The starting design is an antibody Fv directed at a rhodanese domain-containing protein from Bdellovibrionales.

Target: MILTVGLFQLESLALASAPHQFFDLRLQPMALPSARVQACLDRAQVVDSHFLMQHLENFKIGVYEPIILVCEDGRLSNSAALDLANKGYEQVYVVEGGTDGLLREADDFSSSGNIM

Starting design: VH: DVQLQESGPSLVKPSQTLSLTCSVTGDLRRVRELSWIRKFPGNRLEYMGYVFYDGSTNYNPSLKSRISITRDTSKNQYYLDLNSVTTEDTATYYCANLSLSYWGQGTLVTVSA VL: DIVLTQSPATLSVTPGNSVSLSCRASQSIDNDLHWYQQKSHESPRLLIKYADMRLSGIPSRFSGSGSGTDFTLSINSVETEDFGMYFCQQYDPDSFTFGGGTKLEIK

Co-folded model of the target and the binder:
Amino acid sequence: MILTVGLFQLESLALASAPHQFFDLRLQPMALPSARVQACLDRAQVVDSHFLMQHLENFKIGVYEPIILVCEDGRLSNSAALDLANKGYEQVYVVEGGTDGLLREADDFSSSGNIM
Amino acid sequence: DVQLQESGPSLVKPSQTLSLTCSVTGDLRRVRELSWIRKFPGNRLEYMGYVFYDGSTNYNPSLKSRISITRDTSKNQYYLDLNSVTTEDTATYYCANLSLSYWGQGTLVTVSA
Amino acid sequence: DIVLTQSPATLSVTPGNSVSLSCRASQSIDNDLHWYQQKSHESPRLLIKYADMRLSGIPSRFSGSGSGTDFTLSINSVETEDFGMYFCQQYDPDSFTFGGGTKLEIK
């Protein structure tokens, strides 16, 4: 089962110091135009999806560890998540809509909710 | 931003070892693994090999007896050694990240007596 | 080993016209085919990954298609800045290869 996470969940995980693996699978992992979203992505490890399984094996990341995947728009991370699920990983999450989605969420917060 | 820069001699004599350095600066999180690629006269590209973040290597079988790719993570530098060169090793040498999305400028190495 | 065969070797085009560049794999590689541009005196630049995923900053006149063994890079309305070499590439942890390239030149 592939579950999704958004900006609030990513920030909540950081605040709680909850153990998880966070991988940035973007084709071009460039700096993002939102400091809030960039701070979330700064906690991710940049890994090419071709080598994600090798990374998991080399770092001995077990099938029960929570794994969060992000890419630009969600397509590549969803494909990678399905591959991991087929290999027995049980807690795989995808950032819904990728970094594009996170930027939209951050804009919504800035425009609708951050006026004090 | 990340920048890759090749350096080393531009002229090497046959039978010597070609030694190049790739220096990585900027956002080092973008480059955890390092590849070497070369371009021959006539525009043919050849993937030479890579060093993975744990120090393990993967080499093109055609080069396996002559190639060594190593790294110094404290200096953010990666090294290519190609032993026993011939004039057929004349090429422009590039370093790049594993996904080949960030490339250095390339350095021309001529092997000539 | 997987062999990538690019055709034609040279393609002459008048700016404003459209072209298609072919890359054929010796065995199925699904969508694991990537396209690079290299202009004179420059490093290769990644244009498209996974057959059809255009990278940010690449003009929309570039598009990729295909799967399995037959892949195409299309350039609609070629501009003068597009002339140069084009390479296809595949990577599987066991086999990394480039095609021989197609030179796109002014007619």
């Amino acid at each position: 089962m592939i579950l999704t996470v958004g900006l609030f969940q990513l920030e909540s995980l950081a605040l709680a110091s909850a153990p998880h693996q966070f991988f940035d699978l973007r084709l071009q992992p460039m700096a993002l135009p939102s400091a809030r979203v960039q701070a979330c992505l700064d906690r991710a490890q940049v890994v090419d999806s071709h080598f994600l399984m090798q990374h998991l094996e080399n770092f001995k990341i077990g099938v029960y560890e929570p794994i969060i995947l992000v890419c630009e728009d969600g397509r590549l991370s969803n494909s990678a998540a399905l591959d991991l699920a087929n290999k027995g990983y049980e807690q795989v999450y995808v950032v819904e809509g990728g970094t594009d989605g996170l930027l939209r969420e951050a804009d919504d917060f800035s425009s609708s909710g951050n006026i004090m | 931003d990340v920048q890759l820069q090749e350096s080393g001699p531009s002229l090497v004599k046959p039978s010597q070892t070609l030694s190049l350095t790739c220096s990585v600066t900027g956002d080092l999180r973008r480059v955890r693994e390092l590849s070497w690629i070369r371009k021959f006269p006539g525009n043919r590209l050849e993937y030479m090999g890579y060093v993975f973040y744990d120090g393990s290597t993967n080499y093109n079988p055609s080069l396996k007896s002559r190639i060594s790719i190593t790294r110094d993570t404290s200096k953010n530098q990666y090294y290519l050694d190609l032993n026993s060169v011939t004039t057929e090793d004349t090429a422009t040498y590039y370093c790049a990240n594993l996904s080949l999305s960030y490339w250095g400028q390339g350095t021309l190495v001529t092997v000539s007596a | 080993d997987i062999v990538l065969t690019q055709s034609p070797a040279t393609l002459s085009v008048t700016p404003g016209n459209s072209v298609s560049l072919s890359c054929r794999a010796s065995q199925s590689i699904d969508n694991d085919l990537h396209w690079y541009q290299q202009k004179s005196h420059e490093s290769p630049r990644l244009l498209i990954k996974y057959a059809d995923m255009r990278l940010s900053g690449i003009p929309s006149r570039f598009s990729g298609s295909g799967s399995g063994t037959d892949f195409t890079l299309s350039i609609n309305s070629v501009e003068t800045e597009d002339f140069g070499m084009y390479f296809c590439q595949q990577y599987d942890p066991d086999s990394f290869t480039f095609g021989g390239g197609t030179k796109l030149e002014i007619k």

Numbering runs sequentially along each chain. Binder residues are labelled heavy or light, and all others belong to the target. Every structure and binding outcome here comes from computation, with no experimental measurement behind it.

The Fv sits over a target loop carrying D48, H50 and F51. Heavy Y50, F52 and L98 and light Y91 and F96 surround F51, while light D32, Y50 and Y91 meet H50. Light K49 forms a salt bridge with D48, and heavy R29 forms one with D42. This design is the first reference, and each variant is built on and compared with the reference of the moment.

## Light L55K

So here's the deal with the light L55K variant: it is predicted to bind worse. The CDR-L2 leucine lies against L27 and Q28. Lysine hydrogen-bonds to Q28, which heavy Y102 now also touches, but it leaves L27. The new polar contact probably doesn't repay the lost hydrophobic one, and the leucine stays.

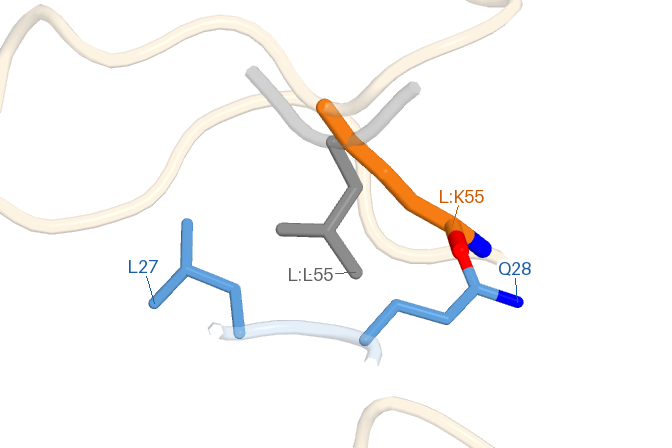
Light L55K beside L27 and Q28, with the old side chain gray, the new one orange and target residues blue. In every panel, a dashed line is a polar contact in that particular model; a bond that most other predictions lack is treated as absent in the text.

## Heavy S101V, light Y91R

Combining heavy S101V with light Y91R seems to hurt modelled binding. In CDR-H3, valine only grazes L27, as serine does. In CDR-L3, arginine keeps contact with H50, bonds to its backbone and gains a salt bridge to D48, but gives up the tyrosine's contact with F51. That aromatic contact may be the costly loss. Neither substitution is kept.

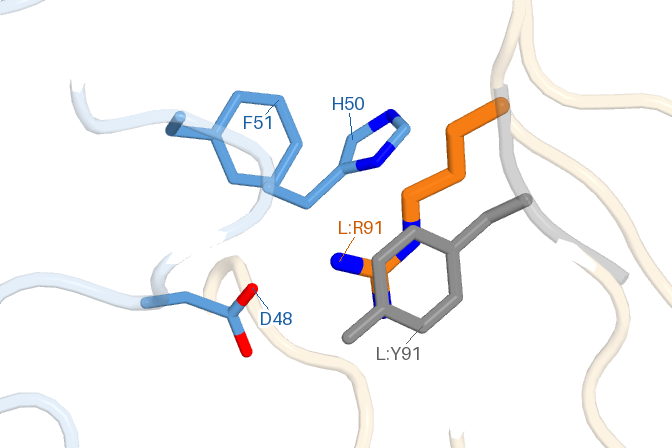
Light Y91R with target D48, H50 and F51.

## Light D32V, light P93T

Here light D32V and P93T keep predicted binding about steady. Valine in CDR-L1 still rests against H50 but cannot make the aspartate's hydrogen bond. Threonine in CDR-L3 reaches F51, which proline does not, and heavy Y102 picks up Q28 and P29. Gains and losses may cancel, and the reference is unchanged.

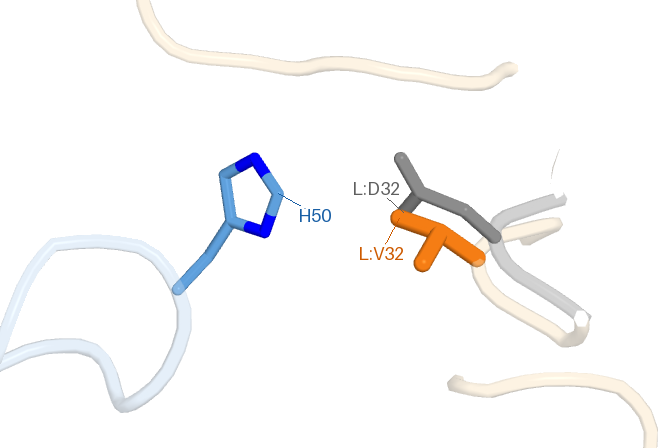
Light D32V next to target H50.

## Heavy R30Y, heavy S101V

Were the binder to take on heavy R30Y and S101V, the expected result would be a large improvement in binding. The CDR-H1 arginine hydrogen-bonds to the P29 backbone but sits near R26, another positive charge. Tyrosine removes that pairing and spreads across P29, M30 and V46. Heavy V101 now meets Q28, and heavy Y102 bonds to the P29 backbone.

Less repulsion and more nonpolar contact plausibly explain the gain, though neither substitution is tested alone. Both enter the reference.

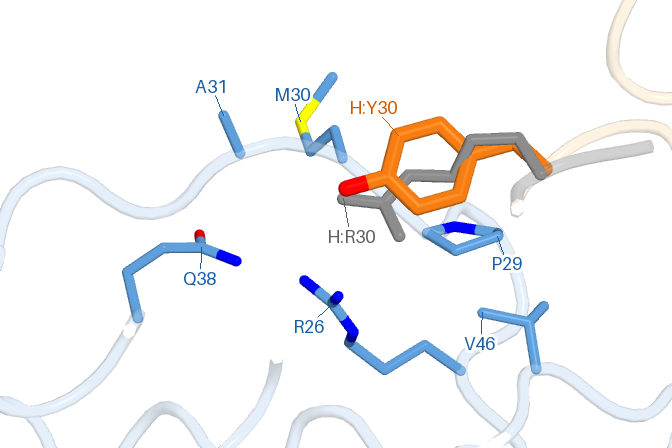
Heavy R30Y among target R26, P29, M30, A31, Q38 and V46.

## Heavy R32P

Heavy R32P, within CDR-H1, favors binding in the prediction. Arginine only brushes Q45, V46 and H55, and proline only brushes V46, while heavy Y102 settles against P29. Direct contacts explain little, but proline restricts the backbone and may hold the loop in a useful shape. It is carried forward.

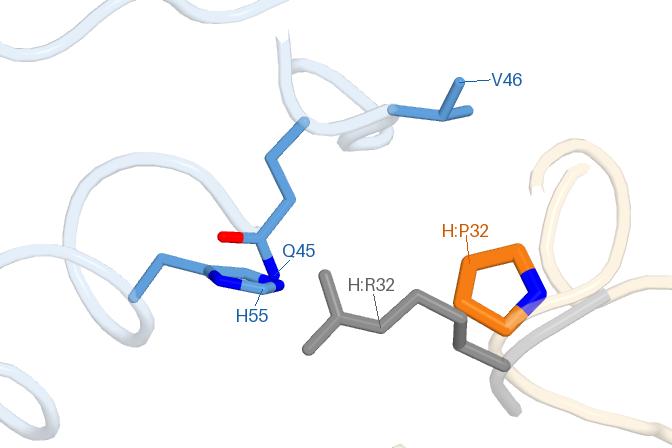
Heavy R32P near target Q45, V46 and H55.

## Heavy Y102H, light K49R

With heavy Y102H and light K49R, the binder is predicted to bind far worse. Histidine in CDR-H3 loses the tyrosine's packing and backbone hydrogen bond at P29. At the light framework position, arginine still touches L27 but loses the D48 salt bridge, so keeping the charge does not guarantee keeping the interaction. Heavy Y30 also loses a bond to the A31 backbone, and light Y50 leaves L27. The pair is dropped.

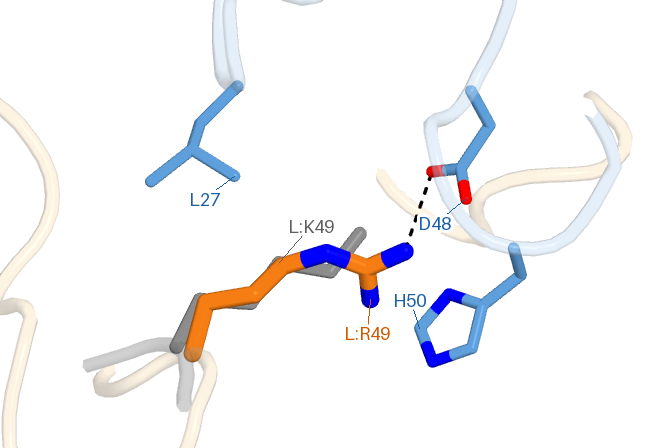
Light K49R with target L27, D48 and H50.

## Light Y50R, light Y91R

The light Y50R and Y91R pair seems to hurt computed binding badly. Light Y50, in CDR-L2, lies against L27, H50 and L76 and hydrogen-bonds to S49 and H50. Arginine retains only S49 and L76. Light R91 again trades F51 for a D48 salt bridge, and light D32 loses its packing against H50. Flexible, charged chains look like poor replacements for these rings, and both tyrosines stay.

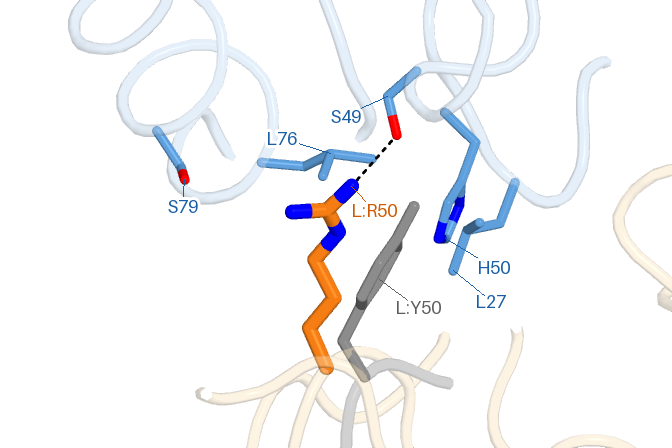
Light Y50R among target L27, S49, H50, L76 and S79.

## Heavy F52I, heavy L98M

Here heavy F52I and L98M lower predicted binding. The CDR-H2 phenylalanine covers F51 and Q54, whereas the shorter isoleucine merely skims N58. Methionine in CDR-H3 keeps F51 and adds D48, although heavy S99 loses its own contact there. Removing a ring from beside F51 is the likelier problem. The reference stands.

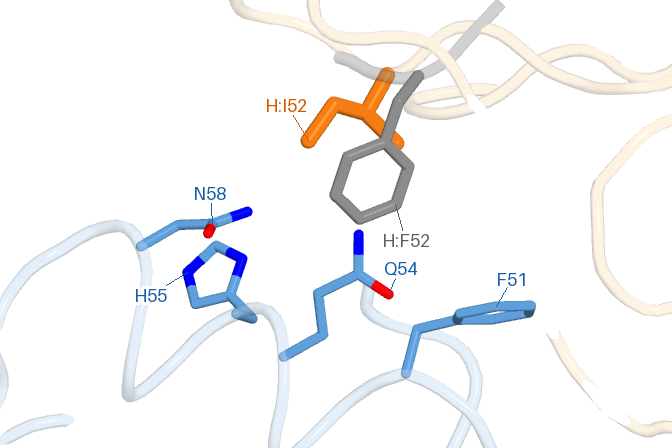
Heavy F52I with target F51, Q54, H55 and N58.

## Heavy S99D, light Y91I

Were the binder to adopt heavy S99D and light Y91I, the modelled result would be a large loss of binding. Heavy S99 in CDR-H3 rests against D48, so aspartate puts two negative charges together, which probably repel. Isoleucine keeps F51 but swaps packing against H50 for a bond to its backbone. A salt bridge from light D52 to R75 also disappears. Neither is kept.

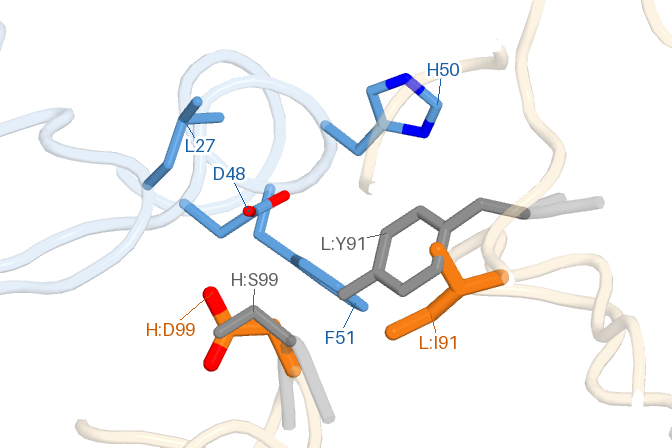
Light Y91I and heavy S99D with target L27, D48, H50 and F51.

## Heavy R29K

Heavy R29K in CDR-H1 has a roughly neutral influence on predicted binding. Lysine preserves the salt bridge to D42, and heavy Y30 adds a bond to the M30 backbone. Either positive side chain appears to serve, and the reference keeps arginine.

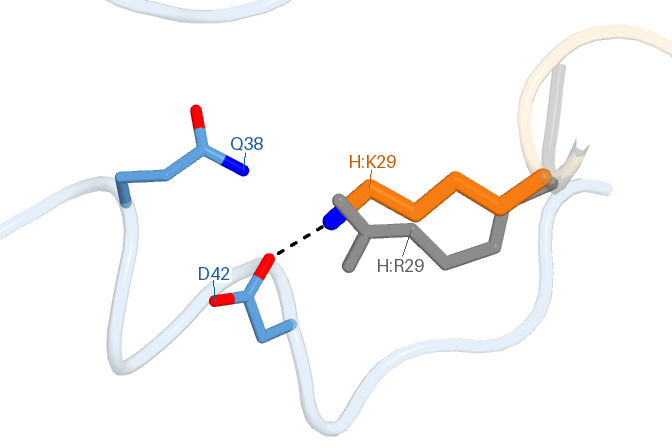
Heavy R29K near target Q38 and D42.

## Heavy Y53E, light Y91R

The variant with heavy Y53E and light Y91R is expected to bind worse. Glutamate in CDR-H2 keeps the tyrosine's contacts with H55 and F59 and adds hydrogen bonds to Q45 and H55. Light R91 once more gains D48 and loses F51, while light D32 and Y50 both lose contacts with H50. The extra polar bonds apparently cannot offset the disruption around H50 and F51, and the pair is discarded.

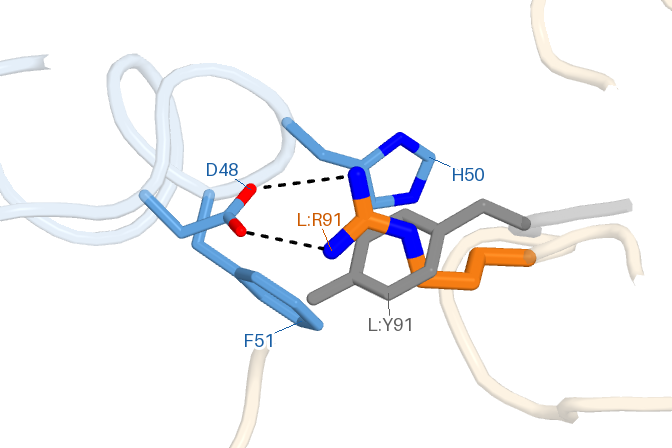
Light Y91R beside target D48, H50 and F51.

## Light Y50G, light Y91F

Light Y50G together with Y91F seems to hurt predicted binding. Glycine has no side chain, and the position's contacts with L27, S49, H50 and L76 vanish. Phenylalanine touches D48 and H50 but not F51, which light F96 also loses. The missing light Y50 ring is a plausible cause, though the effects can't be separated. Neither is retained.

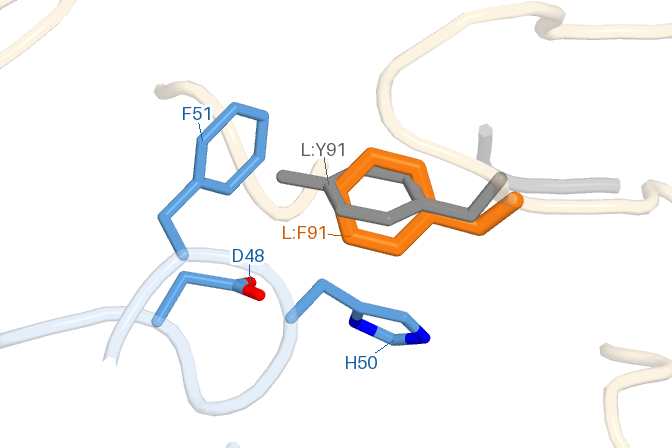
Light Y91F with target D48, H50 and F51.

## Heavy Y50V, light K49I

Here heavy Y50V and light K49I lower modelled binding. Valine in CDR-H2 no longer reaches F51. Isoleucine keeps L27 but, being uncharged, cannot form the D48 salt bridge. Nearby contacts shuffle, with heavy Y53 leaving H55 and heavy L98 gaining D48. Either direct loss could account for the decline, and the reference holds.

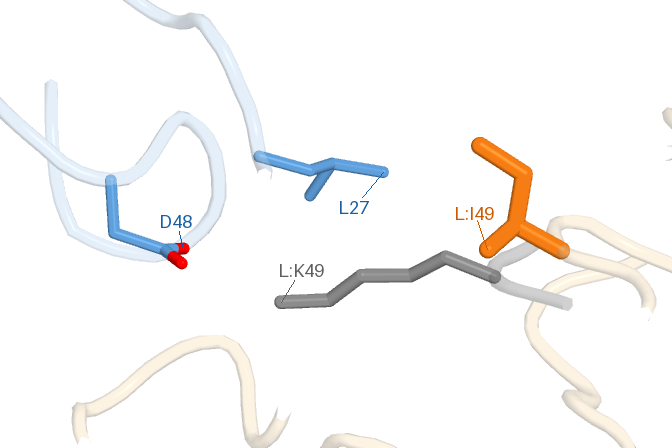
Light K49I beside target L27 and D48.

## Heavy L98V, light D52P

Introducing heavy L98V and light D52P would be expected to weaken binding. The smaller valine still touches F51, but proline in CDR-L2 removes the aspartate's salt bridge to R75. That is the visible loss, although proline might also strain the loop. Both are left out.

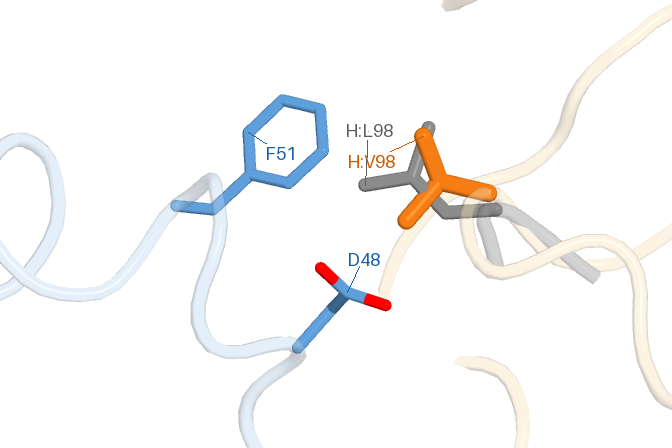
Heavy L98V near target D48 and F51.

## Light Y50R, light F96W

Light Y50R with F96W strongly disfavors binding in the model. This time arginine makes only glancing contact with S49, H50, L76 and S79. Tryptophan in CDR-L3 keeps the phenylalanine's contact with F51, but light Y91 loses its own, perhaps crowded by the larger ring. The pattern again suggests that light Y50 matters, and the pair is dropped.

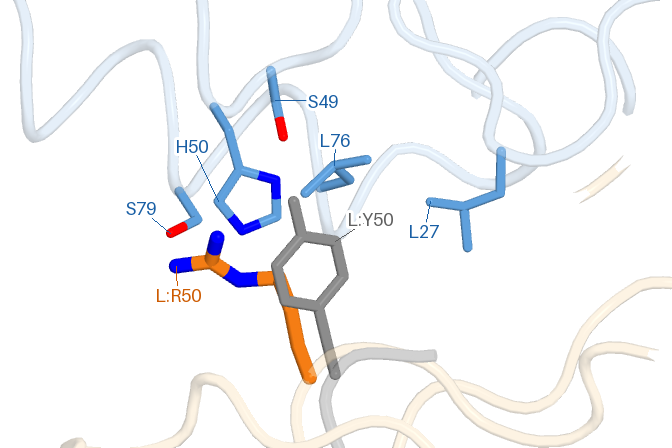
Light Y50R with target L27, S49, H50, L76 and S79.

## Heavy S99R, light Y91F

So here's the deal with heavy S99R plus light Y91F: predicted binding is far worse. Arginine gains a D48 salt bridge and an H50 hydrogen bond, and phenylalanine keeps both H50 and F51. Elsewhere, heavy Y102 loses packing against P29, light L55 leaves L27 and light F96 leaves F51. The local contacts don't explain the drop, but a bulky residue at heavy 99 may displace its neighbors. The reference is unchanged.

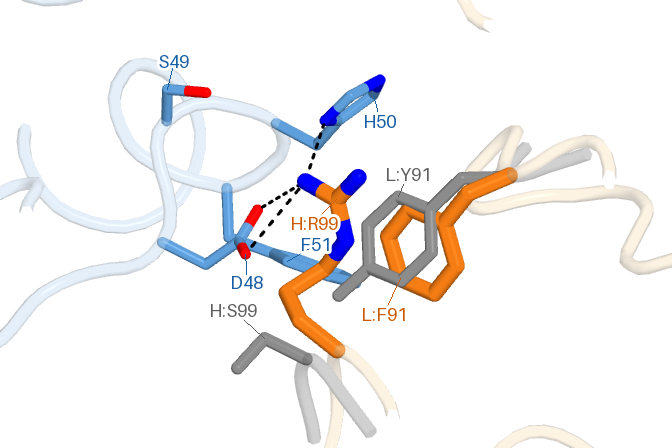
Light Y91F and heavy S99R with target D48, S49, H50 and F51.

## Heavy R29K, heavy E33D

The heavy R29K and E33D change seems to help predicted binding. Lysine keeps the D42 salt bridge and bonds to the L41 backbone. Also in CDR-H1, glutamate grazes H55, while the shorter aspartate makes no lasting contact. Heavy Y30 gains A31 packing and a Q38 hydrogen bond, and heavy P32 closes on V46.

Since R29K alone is neutral, the gain points to E33D or the combination, possibly through a better-seated loop. Both enter the reference.

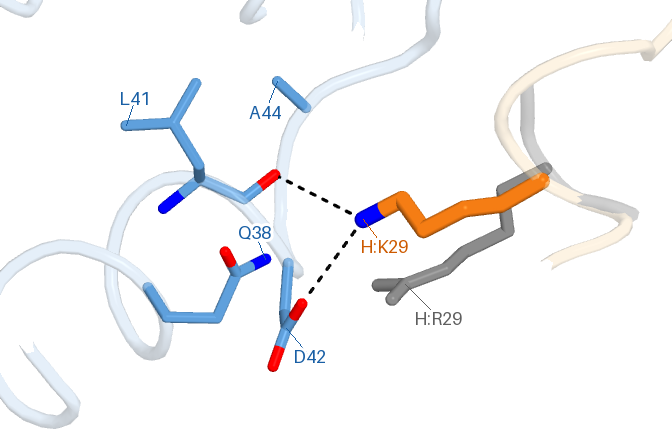
Heavy R29K among target Q38, L41, D42 and A44.

## Light M53L

Here light M53L keeps computed binding about steady. The CDR-L2 methionine touches L27, R75 and L76, whereas leucine reaches only L27. The lost contacts apparently contribute little, and methionine stays.

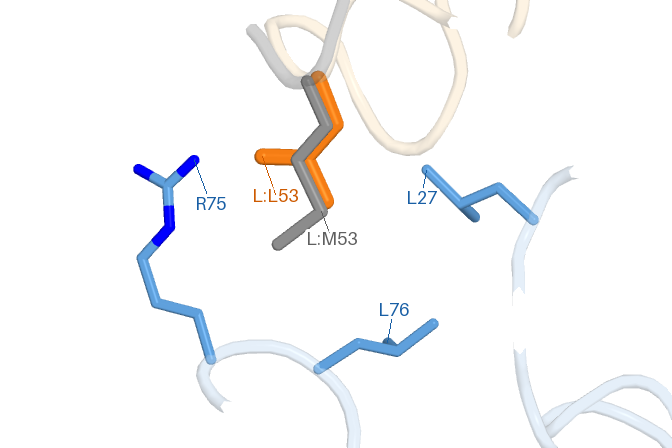
Light M53L with target L27, R75 and L76.

## What this target wants

The best design carries heavy R29K, R30Y, R32P, E33D and S101V, with the light chain unchanged. Its interface is modelled with confidence, and it is predicted to bind far better than the starting design.

Final design: VH: DVQLQESGPSLVKPSQTLSLTCSVTGDLKYVPDLSWIRKFPGNRLEYMGYVFYDGSTNYNPSLKSRISITRDTSKNQYYLDLNSVTTEDTATYYCANLSLVYWGQGTLVTVSA VL: DIVLTQSPATLSVTPGNSVSLSCRASQSIDNDLHWYQQKSHESPRLLIKYADMRLSGIPSRFSGSGSGTDFTLSINSVETEDFGMYFCQQYDPDSFTFGGGTKLEIK

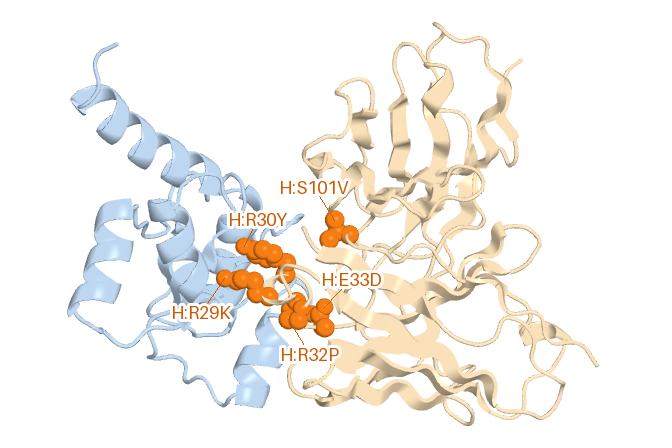
The whole final complex, with the target pale blue, the binder pale orange and the changed side chains as orange spheres.

The predictions favor an aromatic, hydrophobic core around H50 and F51, built from heavy Y50, F52 and L98 and light Y50, Y91 and F96. Around P29 and V46, they favor tyrosines at heavy 30 and 102 and proline at heavy 32, with valine at heavy 101 against Q28. Leucine at light 55 suits L27.

Charges are favored where they have a partner: lysine or arginine at heavy 29 for D42, lysine at light 49 for D48, and aspartate at light 52 for R75. Heavy 33 does best as aspartate, alongside heavy K29, and heavy 99 as a small, neutral serine.

The predictions argue against putting like charges near R26 or D48, shrinking the core rings, or giving up packing to gain a salt bridge. Most substitutions come in pairs, so these preferences are firmer as a pattern than for any single residue.